User: The target is the DUF4398 domain-containing protein from Leptospirillum ferriphilum.

Target sequence: MGEVCRRGGVLLSMILLIFSGCAQTESLAGNHQAARLDFQRQGKELEKKAFRDSARSEHIKAALLYSDAATLLLKAAQESSLLGNTVRVERETRLAAHDFVKASDESLKAGDFGSSQ

Starting nanobody binder, numbered sequentially along its chain: QVQLQESGGGLVQAGGSLRLSCAASGNVSSIDLVGWYRQAPGKEREFVAGILKSKTGYADSVKGRFTISRDNAKNTVYLQMNSLKPEDTAVYYCAAFSMSLLALYWGQGTQVTVSS

This is the structural model for those sequences.
């Protein structure tokens, strides 16, 4: 079992309920860590883009980018949960909440508050 | 609690036109902002257009060629795509943001292919 389909992860066993082979088993922890990091990277890039668009008064675009960033951070939190890292789950969730609030703020700026813009 | 279904994708020649639809169902009264994104193979997803009430926003690459609009009676948002170019080839996704629920909902995507 341990000799089969290792990728440096701790996950195991091709005798699980899945007949997908050791490569899938070995890649589970590695895939979760890689997915988490990629979701965080994408989220940070979207936050930067949203900030720039907000500065240009493109509030519709900024709102959608902030909400997308928030969703990616929640996906990162889900991967952290699967890896058992509760500290990172809390941090990623707080960052996601902050970005959802930014999305709401941008939506309000775009729409209904009598803005001169 | 919100479901989005895109339709209207397909194959079209460069210079042609296509109209995408995003039909919303479920708790549609909670939706504030609707947008379109696209993702080409090997590329990251990018914003295309968005609409909140009567206000619209567009990516620079589509300004003047694409128009987003809404039919409230049908709970449907449209993306009219004119003067299509091969670089517009992508899977197009509809997304809806609810301020009250602090949630973003995604459709399944529709393929648009622009041949030269």

Expert: All the structures and binding outcomes here are computational predictions, and none has been measured.

User: Is mutating the binder's Leu52 to Arg predicted to hurt binding?

Expert: Yes, predicted binding is weaker. Leu52, in CDR2, rests against the target's Ile60 and Ser107, and with arginine there is no reliable model of the complex. A long, charged side chain probably suits this partly hydrophobic spot poorly. The starting design remains the baseline.

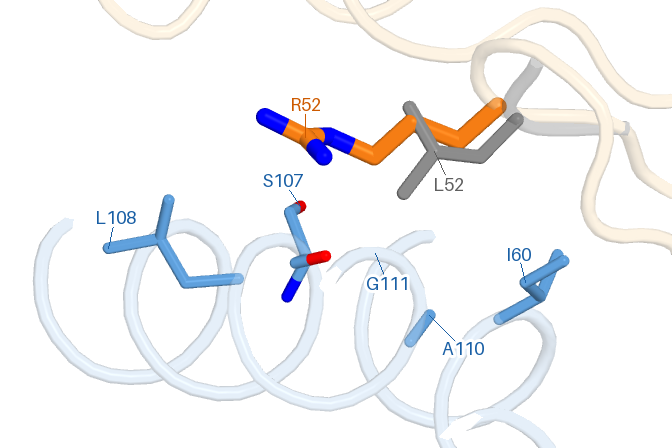
Leu52 to Arg, with the old side chain in gray, the new one in orange, and target residues including Ile60 and Ser107 in blue. Here and below, any dashes link polar atoms that lie close in one sampled model; the text counts only contacts that most of the models share.

User: Would you expect Lys55 to Trp to loosen the binder's hold?

Expert: Yes, the predicted hold loosens greatly. Lys55, in CDR2, only grazes the target's Ile60 and Ala110, yet the tryptophan design cannot be placed with confidence. Those light contacts do not explain so large a loss.

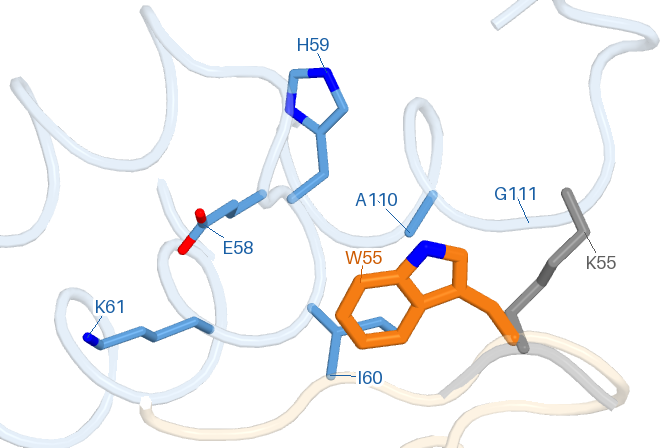
Lys55 to Trp, overlaid on the earlier pose near target Ile60 and Ala110.

User: Would the Gly57 to Glu design be expected to bind better or worse than the baseline?

Expert: Far better, by prediction. Gly57, in CDR2, hardly reaches the target's Ile60. Glutamate lies against target Glu58 and Ile60 and hydrogen-bonds to the backbone of His59, Ile60 and Lys61. These residues begin a helix, where exposed backbone NH groups welcome a carboxylate, so the gain probably comes from capping that helix. Elsewhere, binder Leu52 gains contact with target Ala110, while binder Glu44 loses its salt bridge to target Arg41. This design becomes the baseline.

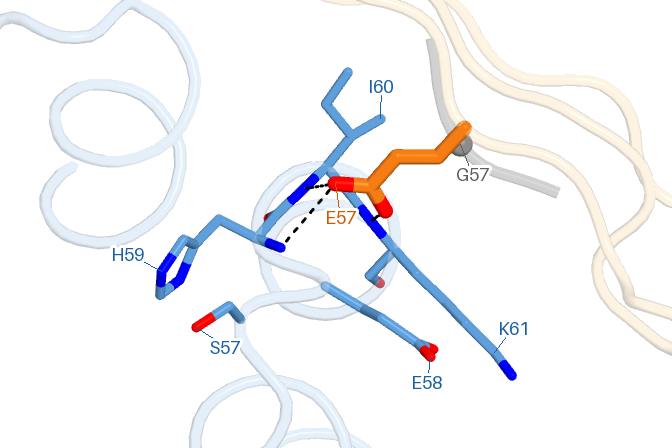
Gly57 to Glu beside target Glu58, His59, Ile60 and Lys61.

User: Should Glu57 to Asp be avoided?

Expert: Yes, predicted binding drops sharply. Aspartate still touches the target's Ile60, but loses the backbone hydrogen bonds and sits near the like charge of target Glu58. Being one carbon shorter, it apparently cannot cap the helix. The salt bridge from binder Glu44 to target Arg41 returns without making up the loss.

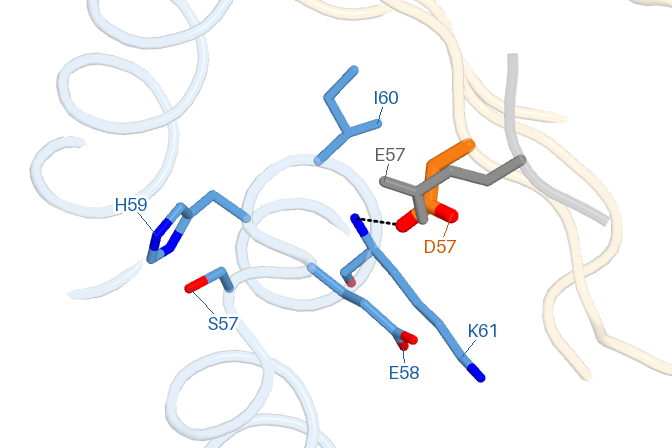
Glu57 to Asp beside target Glu58, His59, Ile60 and Lys61.

User: Where does Phe97 to Trp stand against the baseline in predicted binding?

Expert: Behind it. Phe97, in CDR3, nestles among the target's Ser67, Phe100, Ala103 and Ser104. Tryptophan gives up the Ser104 contact and adds a hydrogen bond to target Ser107. The larger ring may fit less comfortably against these helices, despite the new bond.

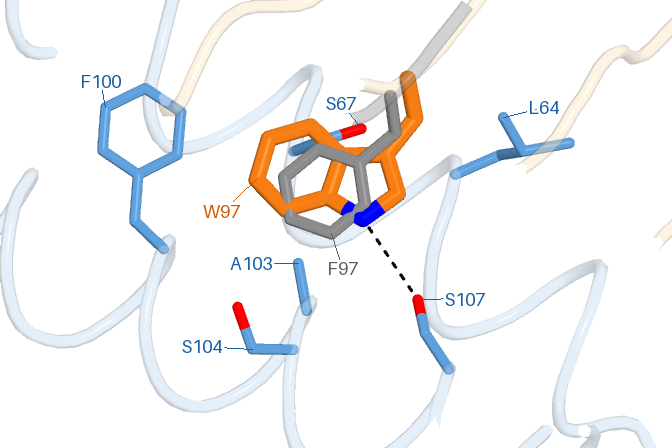
Phe97 to Trp among target Ser67, Phe100, Ala103, Ser104 and Ser107.

User: Does Ile51 to Gln hurt predicted binding?

Expert: Yes, it does. Both side chains at this CDR2 position merely brush the target's Ile60, so the contacts offer no explanation. Isoleucine may help support the binder's own loop.

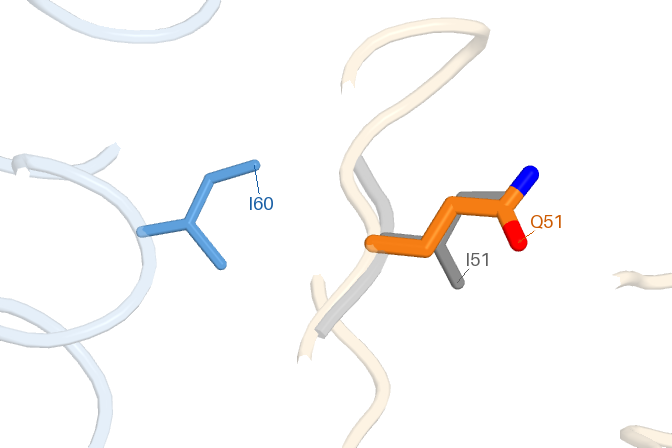
Ile51 to Gln near target Ile60.

User: Would you expect Phe97 to Asn to loosen the hold?

Expert: No, the predicted hold is about the same. The ring's packing gives way to a hydrogen bond with the target's Ser67. Binder Leu52 also loses target Ala110, and binder Met99 loses target Ser107 and Leu108. The polar bond may offset the lost packing, which suggests a ring is not essential here. The baseline keeps Phe97.

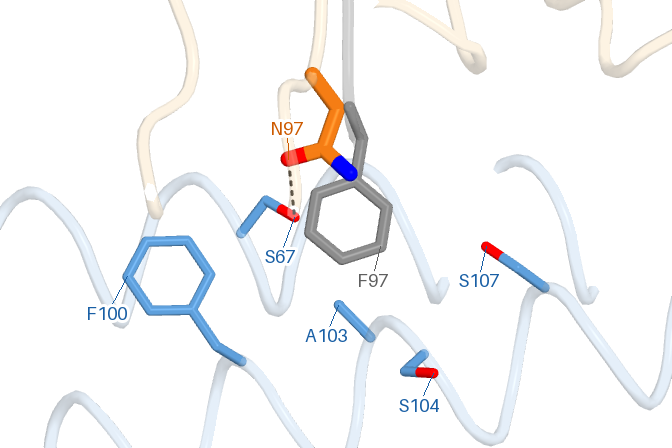
Phe97 to Asn near target Ser67, Phe100 and Ala103.

User: Would Leu33 to Ile together with Glu57 to Asp be predicted to bind better or worse?

Expert: Worse than the baseline. In CDR1, isoleucine keeps leucine's contacts with the target's Ile60 and Leu64 and trades Ala63 for Ser107. Asp57 again lacks the backbone hydrogen bonds and lies near target Glu58. Since aspartate alone causes a large predicted loss, it is the likelier cause.

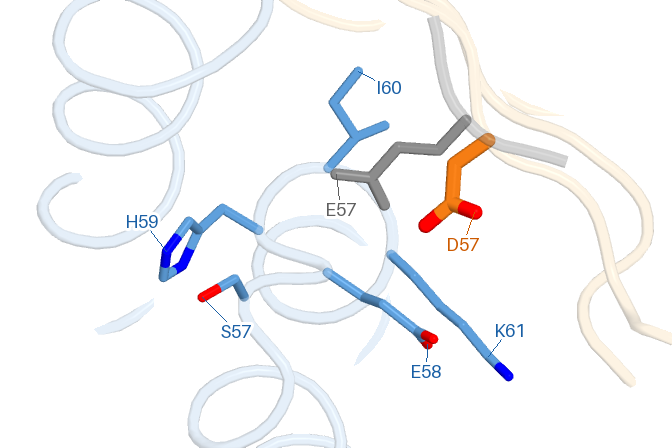
Glu57 to Asp in the double mutant, beside target Glu58 and Ile60.

User: Should Lys55 to Leu with Phe97 to Gln be avoided?

Expert: Yes, computed binding falls. Leu55 settles against the target's Ala110, which lysine only grazes, and Gln97 replaces the ring's packing with a hydrogen bond to target Ser67. Binder Met99 gains target Phe100 but loses Ser104 and Ser107, binder Leu52 loses target Ala110, and binder Leu104 gains a backbone hydrogen bond to target Thr71. The blame cannot be divided between the mutations.

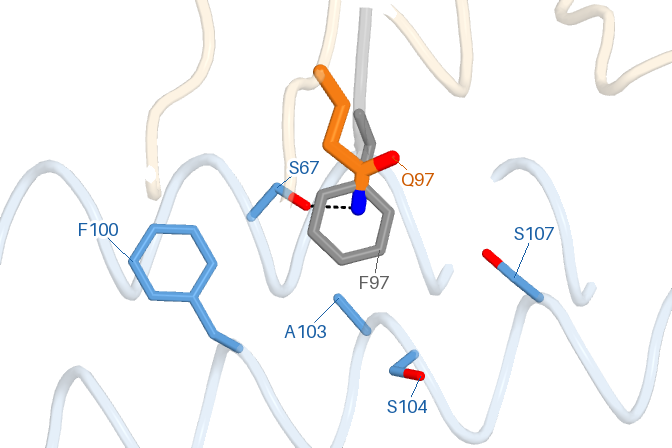
Phe97 to Gln near target Ser67, Phe100 and Ser104.

User: Where does Lys55 to Glu stand relative to the baseline?

Expert: Behind it in predicted binding. Lysine lightly touches the target's Ile60, Ala110 and Asp112, and glutamate no longer reaches Asp112. Reversing the charge near that acidic residue may be unfavorable, though such faint contacts are weak evidence.

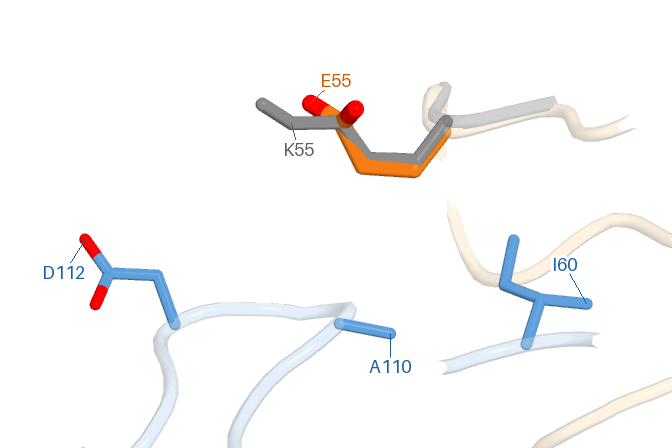
Lys55 to Glu near target Ile60, Ala110 and Asp112.

User: Does Gly50 to Trp with Thr56 to Phe hurt predicted binding?

Expert: Yes, severely. Both original CDR2 residues just skim the target's Ile60, and the double mutant yields no trustworthy binding arrangement. The large rings may crowd the interface or distort the loop, but neither is assessed alone.

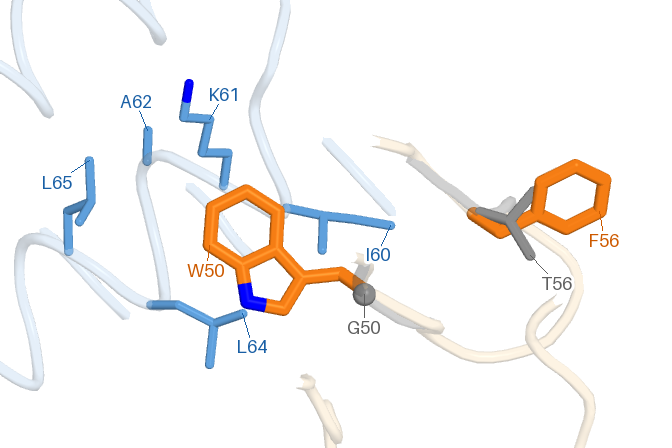
Gly50 to Trp and Thr56 to Phe, overlaid on the earlier pose near target Ile60, Lys61 and Leu64.

User: Would you expect Glu57 to Trp to loosen the hold?

Expert: Yes, the modelled hold loosens. The binder adopts a different pose, with Trp57 against the target's Thr86 and Glu90 instead of Glu58 through Lys61. Tryptophan cannot accept hydrogen bonds as a carboxylate does, so the shift fits the idea that glutamate anchors the binder at the helix end.

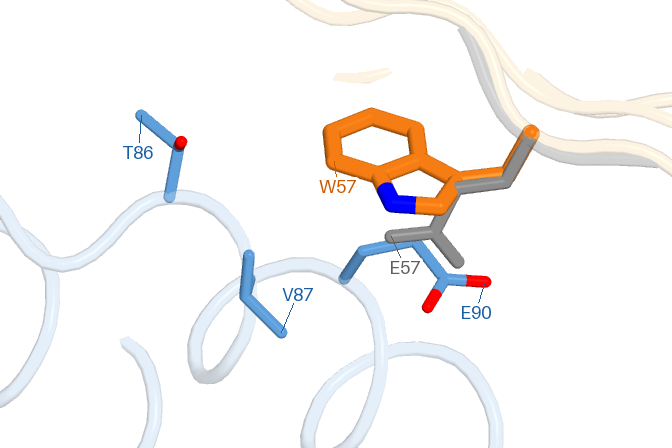
Glu57 to Trp near target Thr86, Val87 and Glu90, with the old binder overlaid on the new pose.

User: Would the Thr56 to Ile design be expected to bind better or worse?

Expert: Worse than the baseline, in the prediction. Either residue makes only glancing contact with the target's Ile60, so the added hydrophobic surface finds no new packing. The contacts leave the loss itself unexplained.

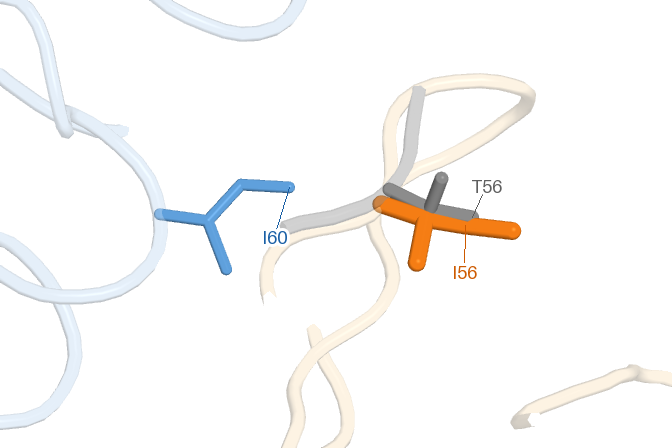
Thr56 to Ile near target Ile60.

User: Should Leu52 to Pro with Glu57 to Lys be avoided?

Expert: Yes, predicted binding falls steeply, and no dependable pose emerges. In the baseline, Leu52 meets the target's Ile60, Ser107 and Ala110, while Glu57 bonds to the helix backbone. Lysine would bring positive charge to a helix end that favors negative charge, and proline could bend CDR2. Either or both may be responsible.

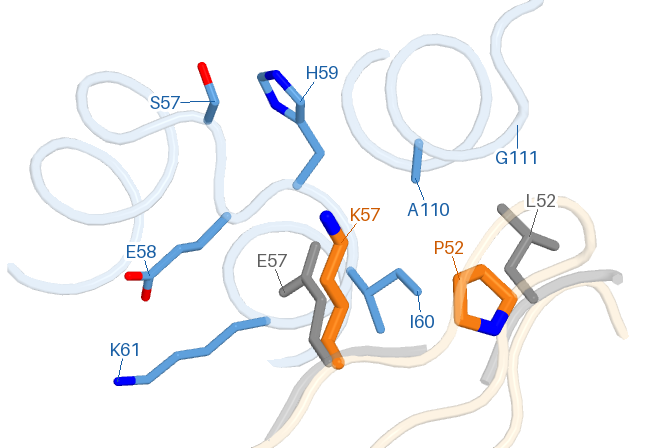
Leu52 to Pro and Glu57 to Lys, overlaid on the earlier pose near target His59, Ile60, Lys61 and Ala110.

User: Where does Leu33 to Trp stand against the baseline?

Expert: Far behind in predicted binding. Leu33 fits against the target's Ile60, Ala63 and Leu64, whereas the tryptophan design has no convincing placement. The patch is hydrophobic, but probably lacks room for so large a ring.

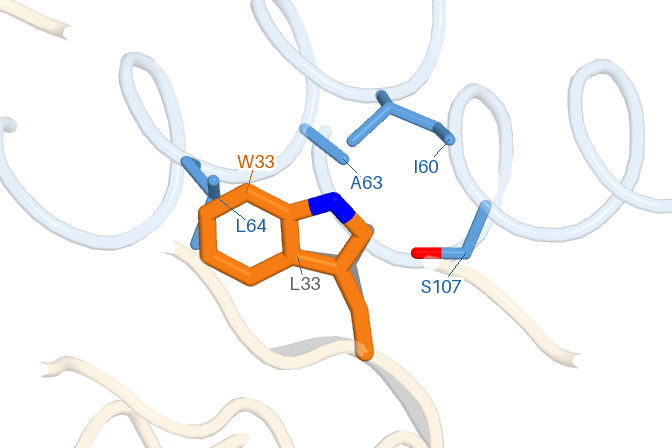
Leu33 to Trp, overlaid on the earlier pose near target Ile60, Ala63 and Leu64.

User: Does Leu33 to Val hurt predicted binding?

Expert: No, it helps. Valine keeps the contact with the target's Leu64 and gives up Ile60 and Ala63. Reduced contact does not itself explain a gain, but a compact side chain may ease crowding, consistent with the tryptophan result. Val33 joins Glu57 in the new baseline.

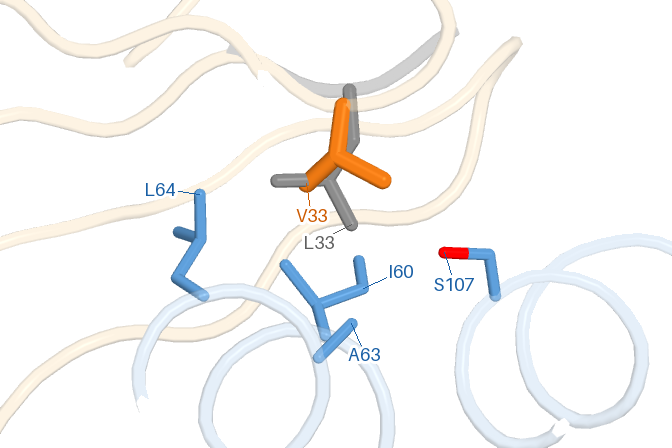
Leu33 to Val beside target Ile60, Ala63 and Leu64.

User: Would you expect Phe97 to Trp with Leu104 to Phe to loosen the hold?

Expert: Yes, the predicted hold is looser. Trp97 retains phenylalanine's contacts and adds a hydrogen bond to the target's Ser107. Phe104, also in CDR3, keeps target Ser67 and Asp68 and adds Leu64, but binder Met99 loses target Leu108. Excess bulk is a plausible cause. Trp97 is also unfavorable alone in an earlier design, so the effect of Phe104 is uncertain.

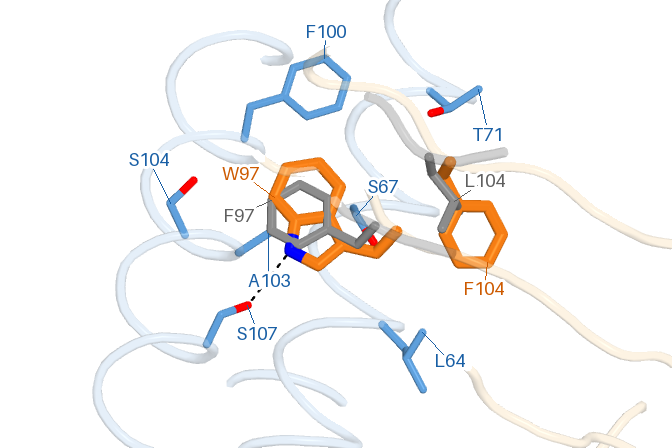
Phe97 to Trp and Leu104 to Phe near target Leu64, Ser67, Phe100 and Ser107.

User: Would Leu52 to Phe with Leu102 to Arg be predicted to bind better or worse?

Expert: Better than the baseline. Phe52 keeps the target's Ile60 and Ser107 and reaches Gly111 in place of Ala110. In CDR3, Arg102 lies against target Phe100, as leucine does. A flat ring may suit the open surface at glycine, and arginine can interact favorably with an aromatic ring, but neither mutation can be credited separately. Both enter the baseline.

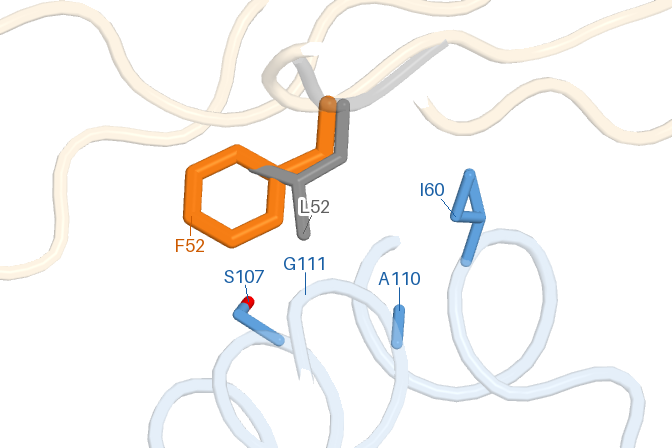
Leu52 to Phe beside target Ile60, Ser107, Ala110 and Gly111.

User: Should Val34 to Gly with Leu104 to Pro be avoided?

Expert: Yes, predicted binding drops greatly. Position 34, in CDR1, scarcely touches the target's Leu64 either way. Pro104 keeps target Ser67 and exchanges Asp68 for Phe100, while binder Phe52 gains target Ala110 and binder Trp106 gains target Asp68. These shifts do not account for the loss. Glycine might weaken the binder's core, or proline might strain CDR3.

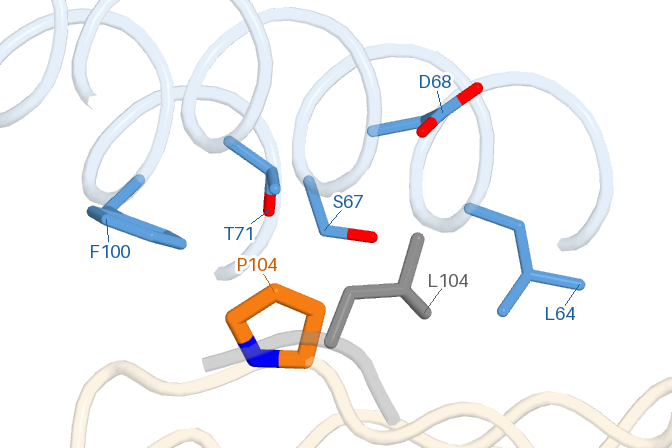
Leu104 to Pro near target Ser67, Asp68 and Phe100.

User: Which design comes out best overall?

Expert: The one combining Leu33 to Val, Leu52 to Phe, Gly57 to Glu and Leu102 to Arg. It is predicted to bind far better than the starting design, with a confidently modelled interface.

Final sequence: QVQLQESGGGLVQAGGSLRLSCAASGNVSSIDVVGWYRQAPGKEREFVAGIFKSKTEYADSVKGRFTISRDNAKNTVYLQMNSLKPEDTAVYYCAAFSMSLRALYWGQGTQVTVSS

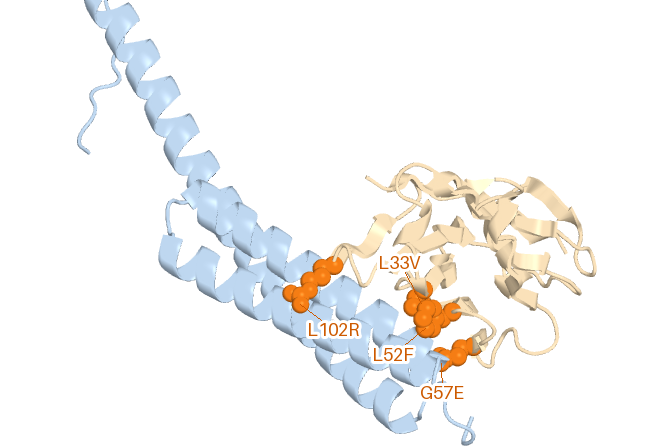
The whole final complex, with the target in pale blue, the binder in pale orange, and the side chains that differ from the start as orange spheres.

User: What does this target want from a binder?

Expert: The predictions most clearly favor glutamate at binder position 57, with the reach and charge to bond to the backbone of the target's His59, Ile60 and Lys61. They also favor compact, hydrophobic Val33 against target Leu64. The binder's framework adds Tyr37 and Phe47 on that same leucine, and a salt bridge from Glu44 to target Lys49.

Phe52 and Arg102 are favored as a pair, the first on the target's Ile60, Ser107 and Gly111, the second on its Phe100. The binder's hydrophobic Phe97, Met99 and Leu104 cover the helical surface around target Ser67, Phe100 and Ser104, although asparagine does about as well at 97.

The predictions argue against tryptophan at binder positions 33, 55, 57 and 97, aspartate at 57, arginine at 52 and glutamate at 55. They favor keeping Ile51 and Thr56, despite their light contacts. Proline at 52 or 104, lysine at 57, glycine at 34 and large rings at 50 and 56 also look risky, though each appears only in a double mutant.